# A minibinder against an Anaerolineae response regulator

The target was a response regulator from an Anaerolineae bacterium.

Target sequence: MIRRILIVDDDPDILLLLTRSLTLVGPDYQLEVCQSGTEALTLGQIRPFDLVISDYSMDDLNGLQLASKLKERQPELKVILMSGNGYAGLAQKTAEAGLNGFISKPFKLAKVFETVRAVLEA

Starting binder: SVEEELRKKEAQYREFLRIYNYHMRELARQEAKGKGARTQKKVREIKIVLRLLKENLEDLEEEIREVKRRGGLNQ

Predicted structure:
Amino acid sequence: MIRRILIVDDDPDILLLLTRSLTLVGPDYQLEVCQSGTEALTLGQIRPFDLVISDYSMDDLNGLQLASKLKERQPELKVILMSGNGYAGLAQKTAEAGLNGFISKPFKLAKVFETVRAVLEA
Amino acid sequence: SVEEELRKKEAQYREFLRIYNYHMRELARQEAKGKGARTQKKVREIKIVLRLLKENLEDLEEEIREVKRRGGLNQ
Repeated sequence: MIRRILIVDDDPDILLLLTRSLTLVGPDYQLEVCQSGTEALTLGQIRPFDLVISDYSMDDLNGLQLASKLKERQPELKVILMSGNGYAGLAQKTAEAGLNGFISKPFKLAKVFETVRAVLEA
Repeated sequence: SVEEELRKKEAQYREFLRIYNYHMRELARQEAKGKGARTQKKVREIKIVLRLLKENLEDLEEEIREVKRRGGLNQ
């Protein structure tokens, strides 16, 4: 079964690491990437995703806003947010919004793999 | 249990090492192709990924050492 994963982050090194690593974790993972919340929203209106992994801090739409808008079209979409320090309570807000995971930056790749597997296998 | 935690982290290490080795082989293939601009872009990208994977492998190595130390396996 194909699992379509969208990764949203403005840091190209994070996009490279995650795409080149996650494609080797699951034989059926298909990764798409983009660098902005607006681009991510456009892609979500064109095709469905099984999982979105999004940075919270983005200039145009933050990750919670993006998740809310994507879930309007796809209510069962799984969402993992990533965020650095300075956003106190964001992990709890992520859970209260019904989102599926939260990863602190800087992150360990093992935490990303564990969280992605847990969310997609739930 | 310490044994279960160690087994889990060693499995993570093997997975990351497999990914690292895959990209090492891909780097070698790209470098053998020569100097094209598209090839050089791929080489730069693979090198970035390898550096970041190596940092994660080193972190896992330290975590494994800490688990062994907690279990009294040569403390």

All structures and effects on binding were computed rather than measured, and reflect how a structure prediction model judged the interface.

## The Leu16, Leu17 and Arg20 surface

The first candidate was E45I/I48L, on the binder's second helix. Glu45 lay against target Leu16 and formed a salt bridge with Arg20, while Ile48 touched target Asp13 and Leu16. The pair was predicted to destabilize the complex severely, and the model could not place the binder reliably. Removing the charge opposite Arg20 or reshaping residue 48 may have been responsible.

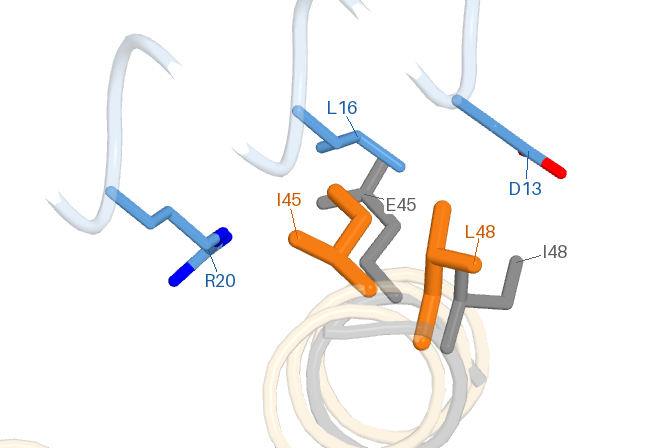
E45I/I48L laid onto the earlier pose beside target Asp13, Leu16 and Arg20, with old side chains gray, new ones orange and target residues blue. Throughout, dashed lines are the polar contacts of just the one model drawn; a bond that most other predictions lack is treated as absent in the text.

F16L/I46F/L53R altered both helices. Phe16 had rested on target Leu109, Ala110 and Phe113, Ile46 had grazed target Arg20, and Leu53 had met target Leu17. By the model, this candidate was far less likely to bind. No dependable arrangement emerged, perhaps because arginine brought a charge against the hydrophobic Leu17.

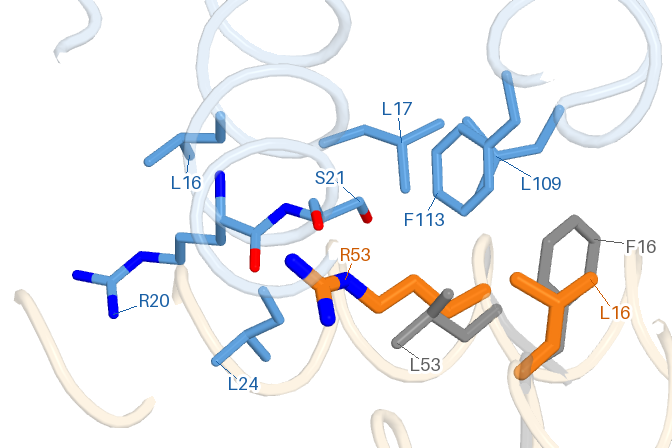
L53R and F16L overlaid on the earlier pose, with target Leu17, Leu109, Phe113 and neighbours.

In H23N/N56Q, the original histidine leaned on target Arg20, and the original asparagine hydrogen-bonded to the backbone of target Leu109. The mutations were predicted to diminish binding. Asn23 hydrogen-bonded to Arg20, and Gln56 kept the backbone bond while also lying against Leu109. Binder Ile46 and Val49 gained contact with Arg20 and Leu17 respectively, and Glu45 lost its salt bridge. These mixed changes did not clearly explain the decline.

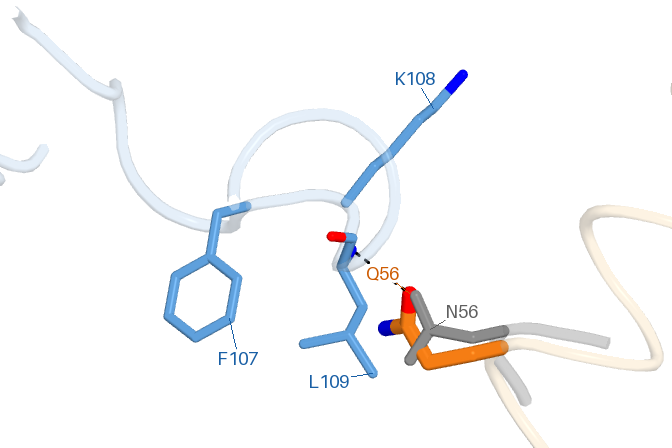
N56Q beside target Phe107, Lys108 and Leu109.

H23S/L52H replaced the same histidine over target Arg20, along with Leu52, which touched target Asp13 and Leu17. The predicted complex was greatly destabilized, leaving the binder's position uncertain. Serine may have been too short to cover Arg20, and histidine too polar for Leu17.

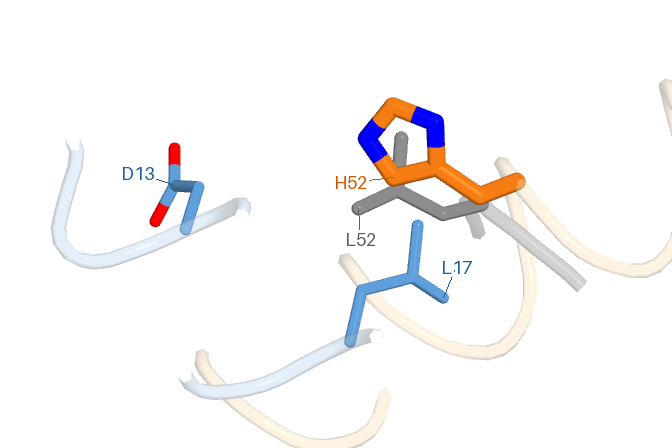
L52H beside target Asp13 and Leu17.

E45D/L52F/E63Y changed Leu52 again, together with Glu45 and Glu63, the salt-bridge partners of target Arg20 and Lys108. Binding was predicted to diminish sharply. There were no trustworthy contacts to inspect, but tyrosine could not replace an ion pair, aspartate had less reach, and a rigid ring might have crowded target Leu17.

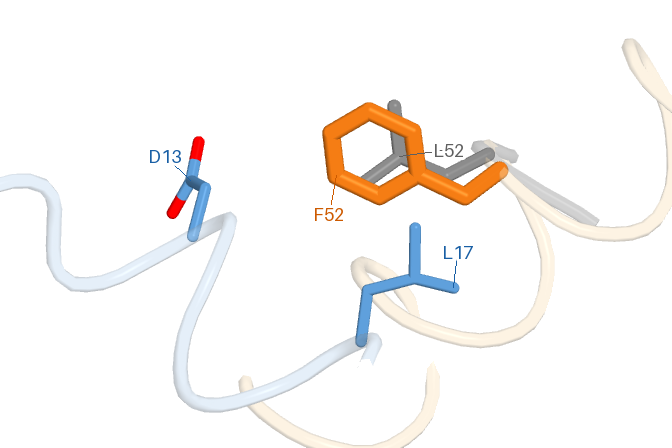
L52F laid onto the earlier pose, with target Asp13 and Leu17.

## The Phe113 side and its charged rim

E15R/L52F combined that phenylalanine, opposite target Asp13 and Leu17, with a charge reversal at Glu15, which lay on target Phe113 and paired with Arg117. The model made this candidate much less likely to bind and gave it no convincing placement. Repulsion from Arg117 was a plausible cause, although L52F could also have contributed.

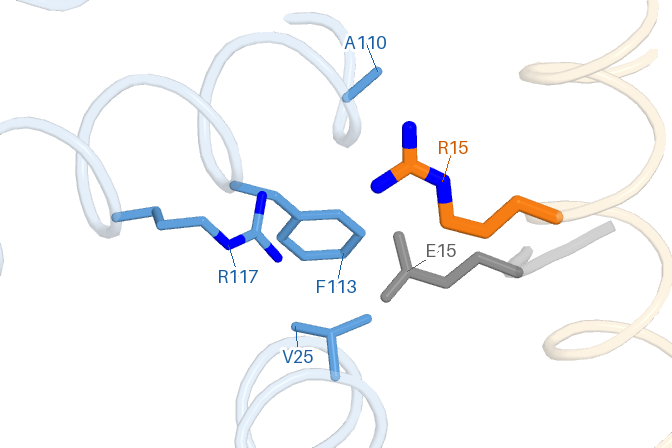
E15R among target Val25, Ala110, Phe113 and Arg117.

Q12F/I19W put aromatic rings on the first helix. Gln12 had hydrogen-bonded to target Glu114, and Ile19 had nestled against target Leu24 and Phe113. The combination was predicted to destabilize the complex heavily. The docking became uncertain, possibly because tryptophan overfilled the space that isoleucine had occupied.

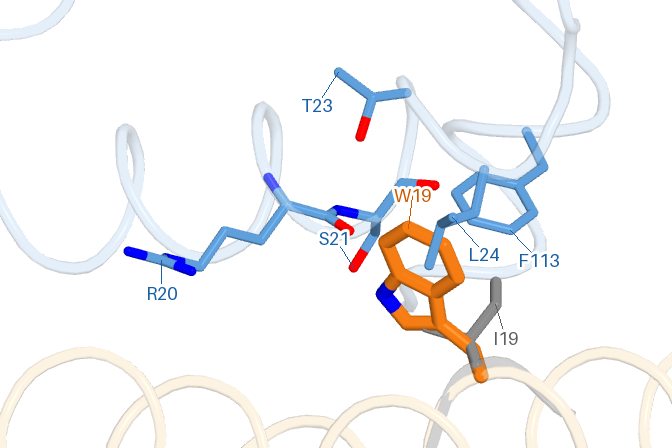
I19W superposed on the earlier pose, near target Ser21, Leu24 and Phe113.

With Q12L/V49E, leucine replaced the glutamine bonded to target Glu114, and glutamate replaced a valine touching target Leu16 and Arg20. Predicted binding was strongly diminished, with no well-defined complex. Despite the nearby arginine, a carboxylate may have been costly to bury against Leu16.

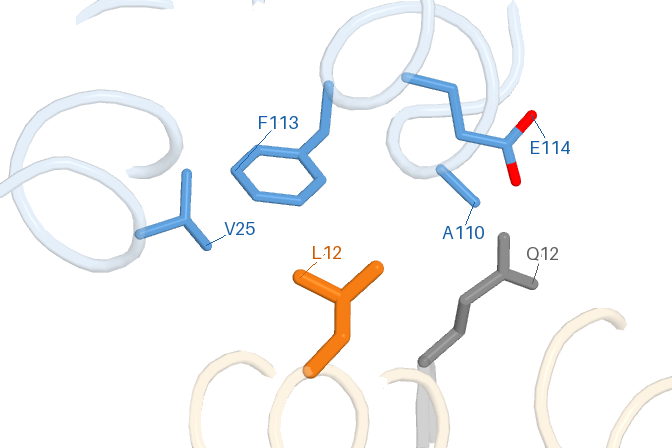
Q12L with target Val25, Ala110, Phe113 and Glu114.

Q12L/Y22W repeated the leucine opposite target Glu114 and enlarged Tyr22, which sat on target Leu24. This candidate too was far less likely to bind, by the model, and could not be positioned reliably. The candidates with a hydrophobic residue 12 together hinted at a preference for polarity there, though none changed it alone.

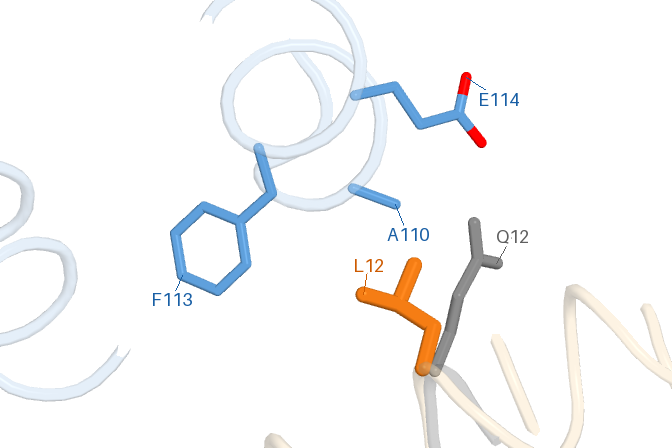
Q12L overlaid on the earlier pose, beside target Ala110, Phe113 and Glu114.

## From Arg20 to the Leu109 backbone

E45A/V49I changed binder residues that both contacted target Leu16 and Arg20, the glutamate through a salt bridge to the latter. A large destabilization was predicted, and the starting sequence remained the best design so far. The binding geometry was unresolved, but alanine may have left Leu16 uncovered, or isoleucine may have been too bulky.

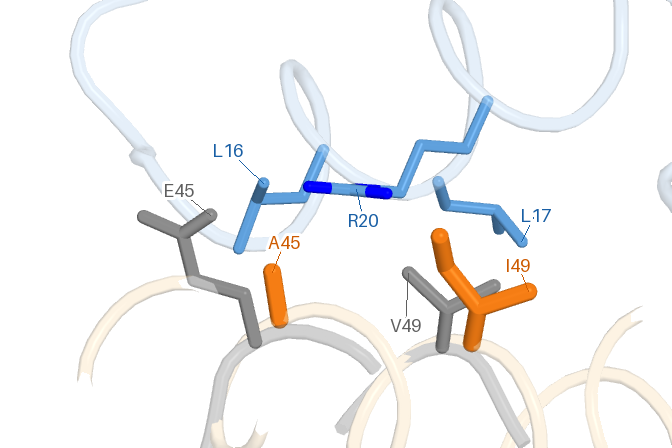
V49I and E45A laid onto the earlier pose, with target Leu16, Leu17 and Arg20.

H23Q/L52M/N56Q revisited His23 over target Arg20, Leu52 against target Asp13 and Leu17, and Asn56 at the target's Leu109 backbone. It was predicted to boost binding and became the best design so far. Gln23 lay along Arg20 and hydrogen-bonded to both its side chain and backbone. Met52 kept leucine's partners, and Gln56 added packing against Leu109 to the backbone bond. Binder Ile19, Ile46 and Val49 picked up target Ser21, Arg20 and Leu17 respectively, while Glu45 lost its salt bridge.

Since H23N/N56Q had also carried Gln56 and lost that bridge, the difference pointed to Gln23, Met52 or both. Glutamine reaches farther than asparagine, and flexible methionine can adapt to an uneven surface.

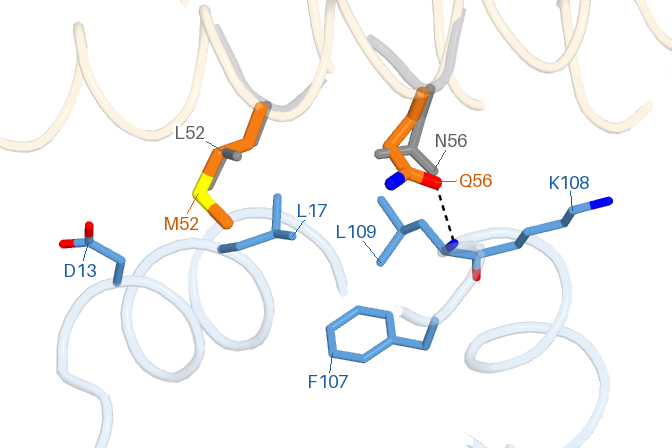
N56Q and L52M with target Asp13, Leu17, Phe107, Lys108 and Leu109.

On this new background, I48K/M52Y replaced Ile48, now touching target Asp13, and Met52, on target Asp13 and Leu17. The model predicted greatly diminished binding and found no secure docking. Lysine might have complemented Asp13, but tyrosine, like histidine and phenylalanine before it, may have fitted poorly at position 52.

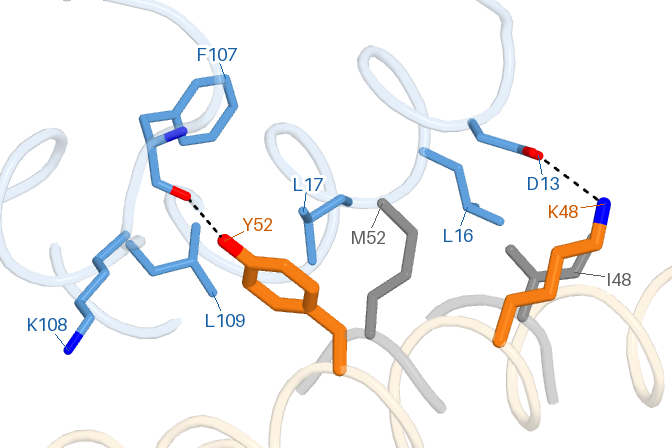
M52Y/I48K near target Asp13, Leu16, Leu17 and Leu109.

## The Leu24 and Glu114 edges

E4A/R18W changed Glu4, which had no persistent target contact, and Arg18, which only brushed target Leu24. The pair was predicted to stabilize the complex, and both mutations were carried forward. Trp18 settled against Leu24, while binder Glu15 and Ile19 gained contact with target Val25. The broad indole probably covered this hydrophobic patch better than arginine, although a contribution from helix-favoring Ala4 could not be excluded.

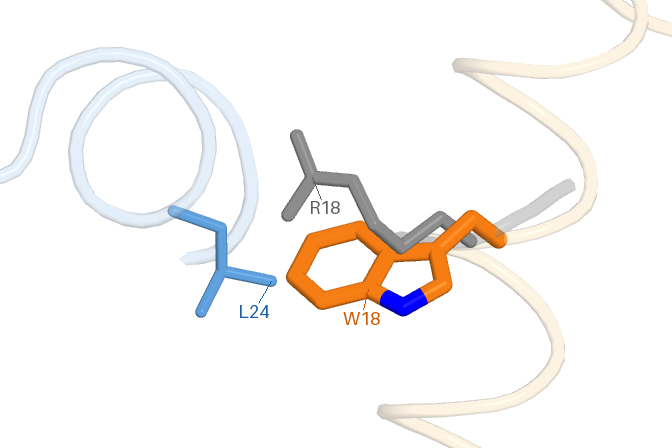
R18W beside target Leu24.

Next came K8H/Y22D, where Lys8 had formed a salt bridge with target Glu114 and Tyr22 had rested on target Leu24. Binding became much less likely, by the model. His8 offered Glu114 only a hydrogen bond, and Asp22 still met Leu24. Binder Glu45 regained its bridge to target Arg20, but Gln23 lost its bond to that residue's backbone and Ile46 lost its contact there. The missing ion pair at Glu114 and a charge beside Leu24 were both plausible costs.

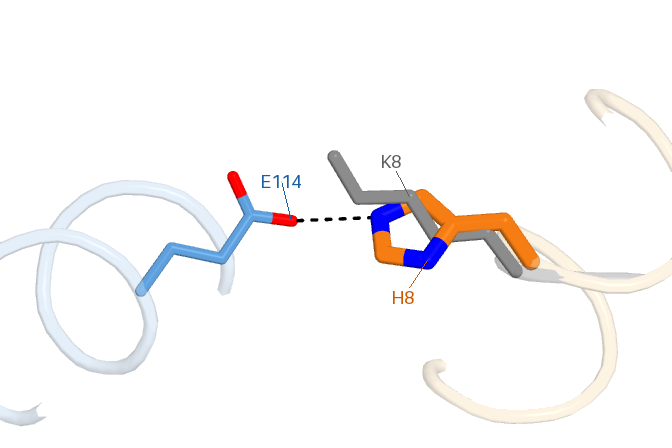
K8H beside target Glu114.

## The stretch from Phe107 to Arg117

M52K/Q56H exchanged the methionine on target Asp13 and Leu17 and the glutamine that touched and hydrogen-bonded to target Leu109. The complex was predicted to be markedly destabilized. Yet Lys52 kept the same neighbours, and His56 preserved the Leu109 interactions while adding target Lys108, although binder Gln12 lost contact with target Ala110. The contacts explained little, but lysine's charge may have been unwelcome against Leu17.

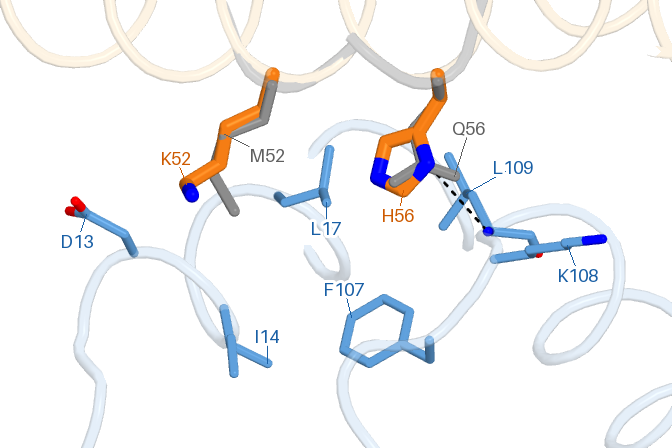
Q56H/M52K with target Asp13, Leu17, Lys108, Leu109 and neighbours.

Q56G/E58D removed the side chain bonded to target Leu109 and shortened Glu58, which had no lasting target partner. These mutations were predicted to diminish binding steeply. Neither new residue engaged the target consistently. Binder Asp59 reached target Lys108, but Gln12, Glu15 and Ile19 parted from target Ala110, Phe113 and Leu24 respectively. Glycine likely removed an anchor and may also have loosened the helix.

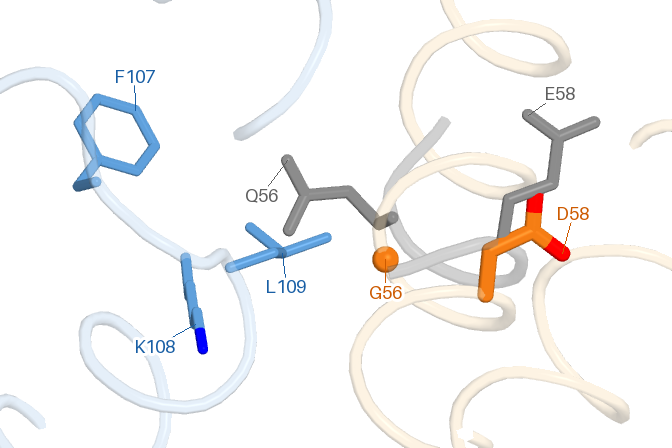
Q56G/E58D with target Phe107, Lys108 and Leu109.

F16I/Y22Q replaced Phe16, which spanned target Leu109, Ala110 and Phe113, and Tyr22, on target Leu24. By the model, this candidate was more likely to bind, and it became the best design so far. Ile16 retained only Ala110, and Gln22 stayed against Leu24. Binder Gln56 added contact with target Lys108, while Gln23 lost its backbone bond to target Arg20. The contacts gave no obvious reason for the gain, though smaller, uncharged side chains may have let the helices seat more comfortably.

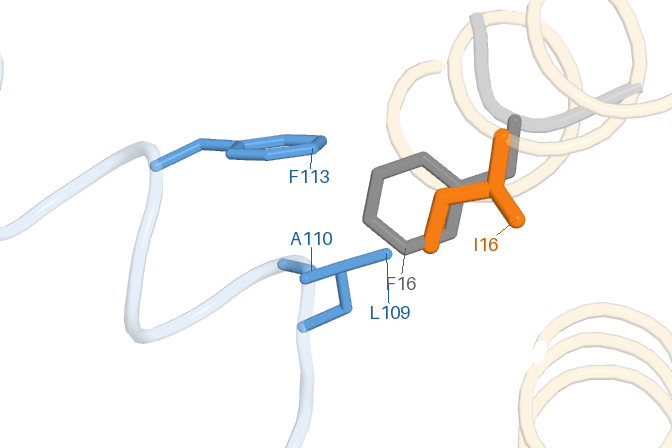
F16I beside target Leu109, Ala110 and Phe113.

E15Q/E26R/I48H involved Glu15, which touched target Val25 and Phe113 and paired with Arg117, Glu26, which skimmed target Arg20, and Ile48, against target Asp13. It was predicted to destabilize the complex greatly and was not kept. No reliable interface emerged. Neutralizing residue 15 would have removed its salt bridge, and Arg26 might have repelled Arg20.

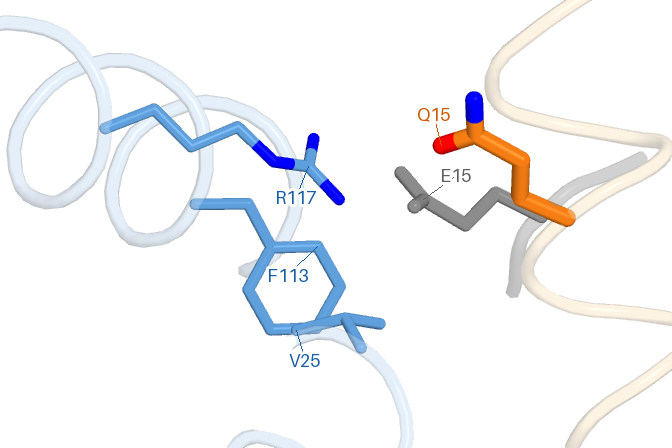
E15Q laid onto the earlier pose, with target Val25, Phe113 and Arg117.

## The whole interface

The best design overall carried E4A/F16I/R18W/Y22Q/H23Q/L52M/N56Q. By the model it was far more likely to bind than the starting binder, and its interface was predicted with confidence.

Final binder: SVEAELRKKEAQYREILWIYNQQMRELARQEAKGKGARTQKKVREIKIVLRMLKEQLEDLEEEIREVKRRGGLNQ

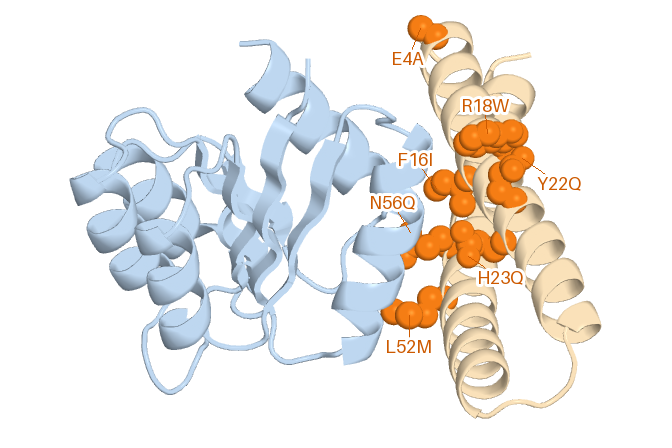
The final complex, with the target pale blue, the binder pale orange and side chains that differ from the start as orange spheres.

The predictions favored a hydrophobic centre made from moderately sized side chains. Binder Ile19 met target Ser21, Leu24, Val25 and Phe113, and Ile16 met target Ala110. On the second helix, Ile48, Val49, Met52 and Leu53 covered the target's Asp13, Leu16 and Leu17 surface. A large aromatic found room at binder position 18, over target Leu24, alongside a neutral Gln22.

Around that centre, the favored design used glutamines for hydrogen bonds, with Gln23 reaching target Arg20 and Gln56 holding the backbone of target Phe107 and Leu109. Binder Lys8, Glu15 and Glu63 supplied complementary charges for target Glu114, Arg117 and Lys108, whereas the bridge from binder Glu45 to Arg20 appeared dispensable.

The predictions disfavored binders with rings or lysine at 52, charges at 22, 49 or 53, tryptophan at 19, hydrophobic residues at 12, short side chains at 23, glycine at 56, or the charges at 8, 15 or 63 replaced. Every candidate that altered Glu45 or Ile48 also fared poorly. Because mutations always came in combination, each of these preferences remained an inference.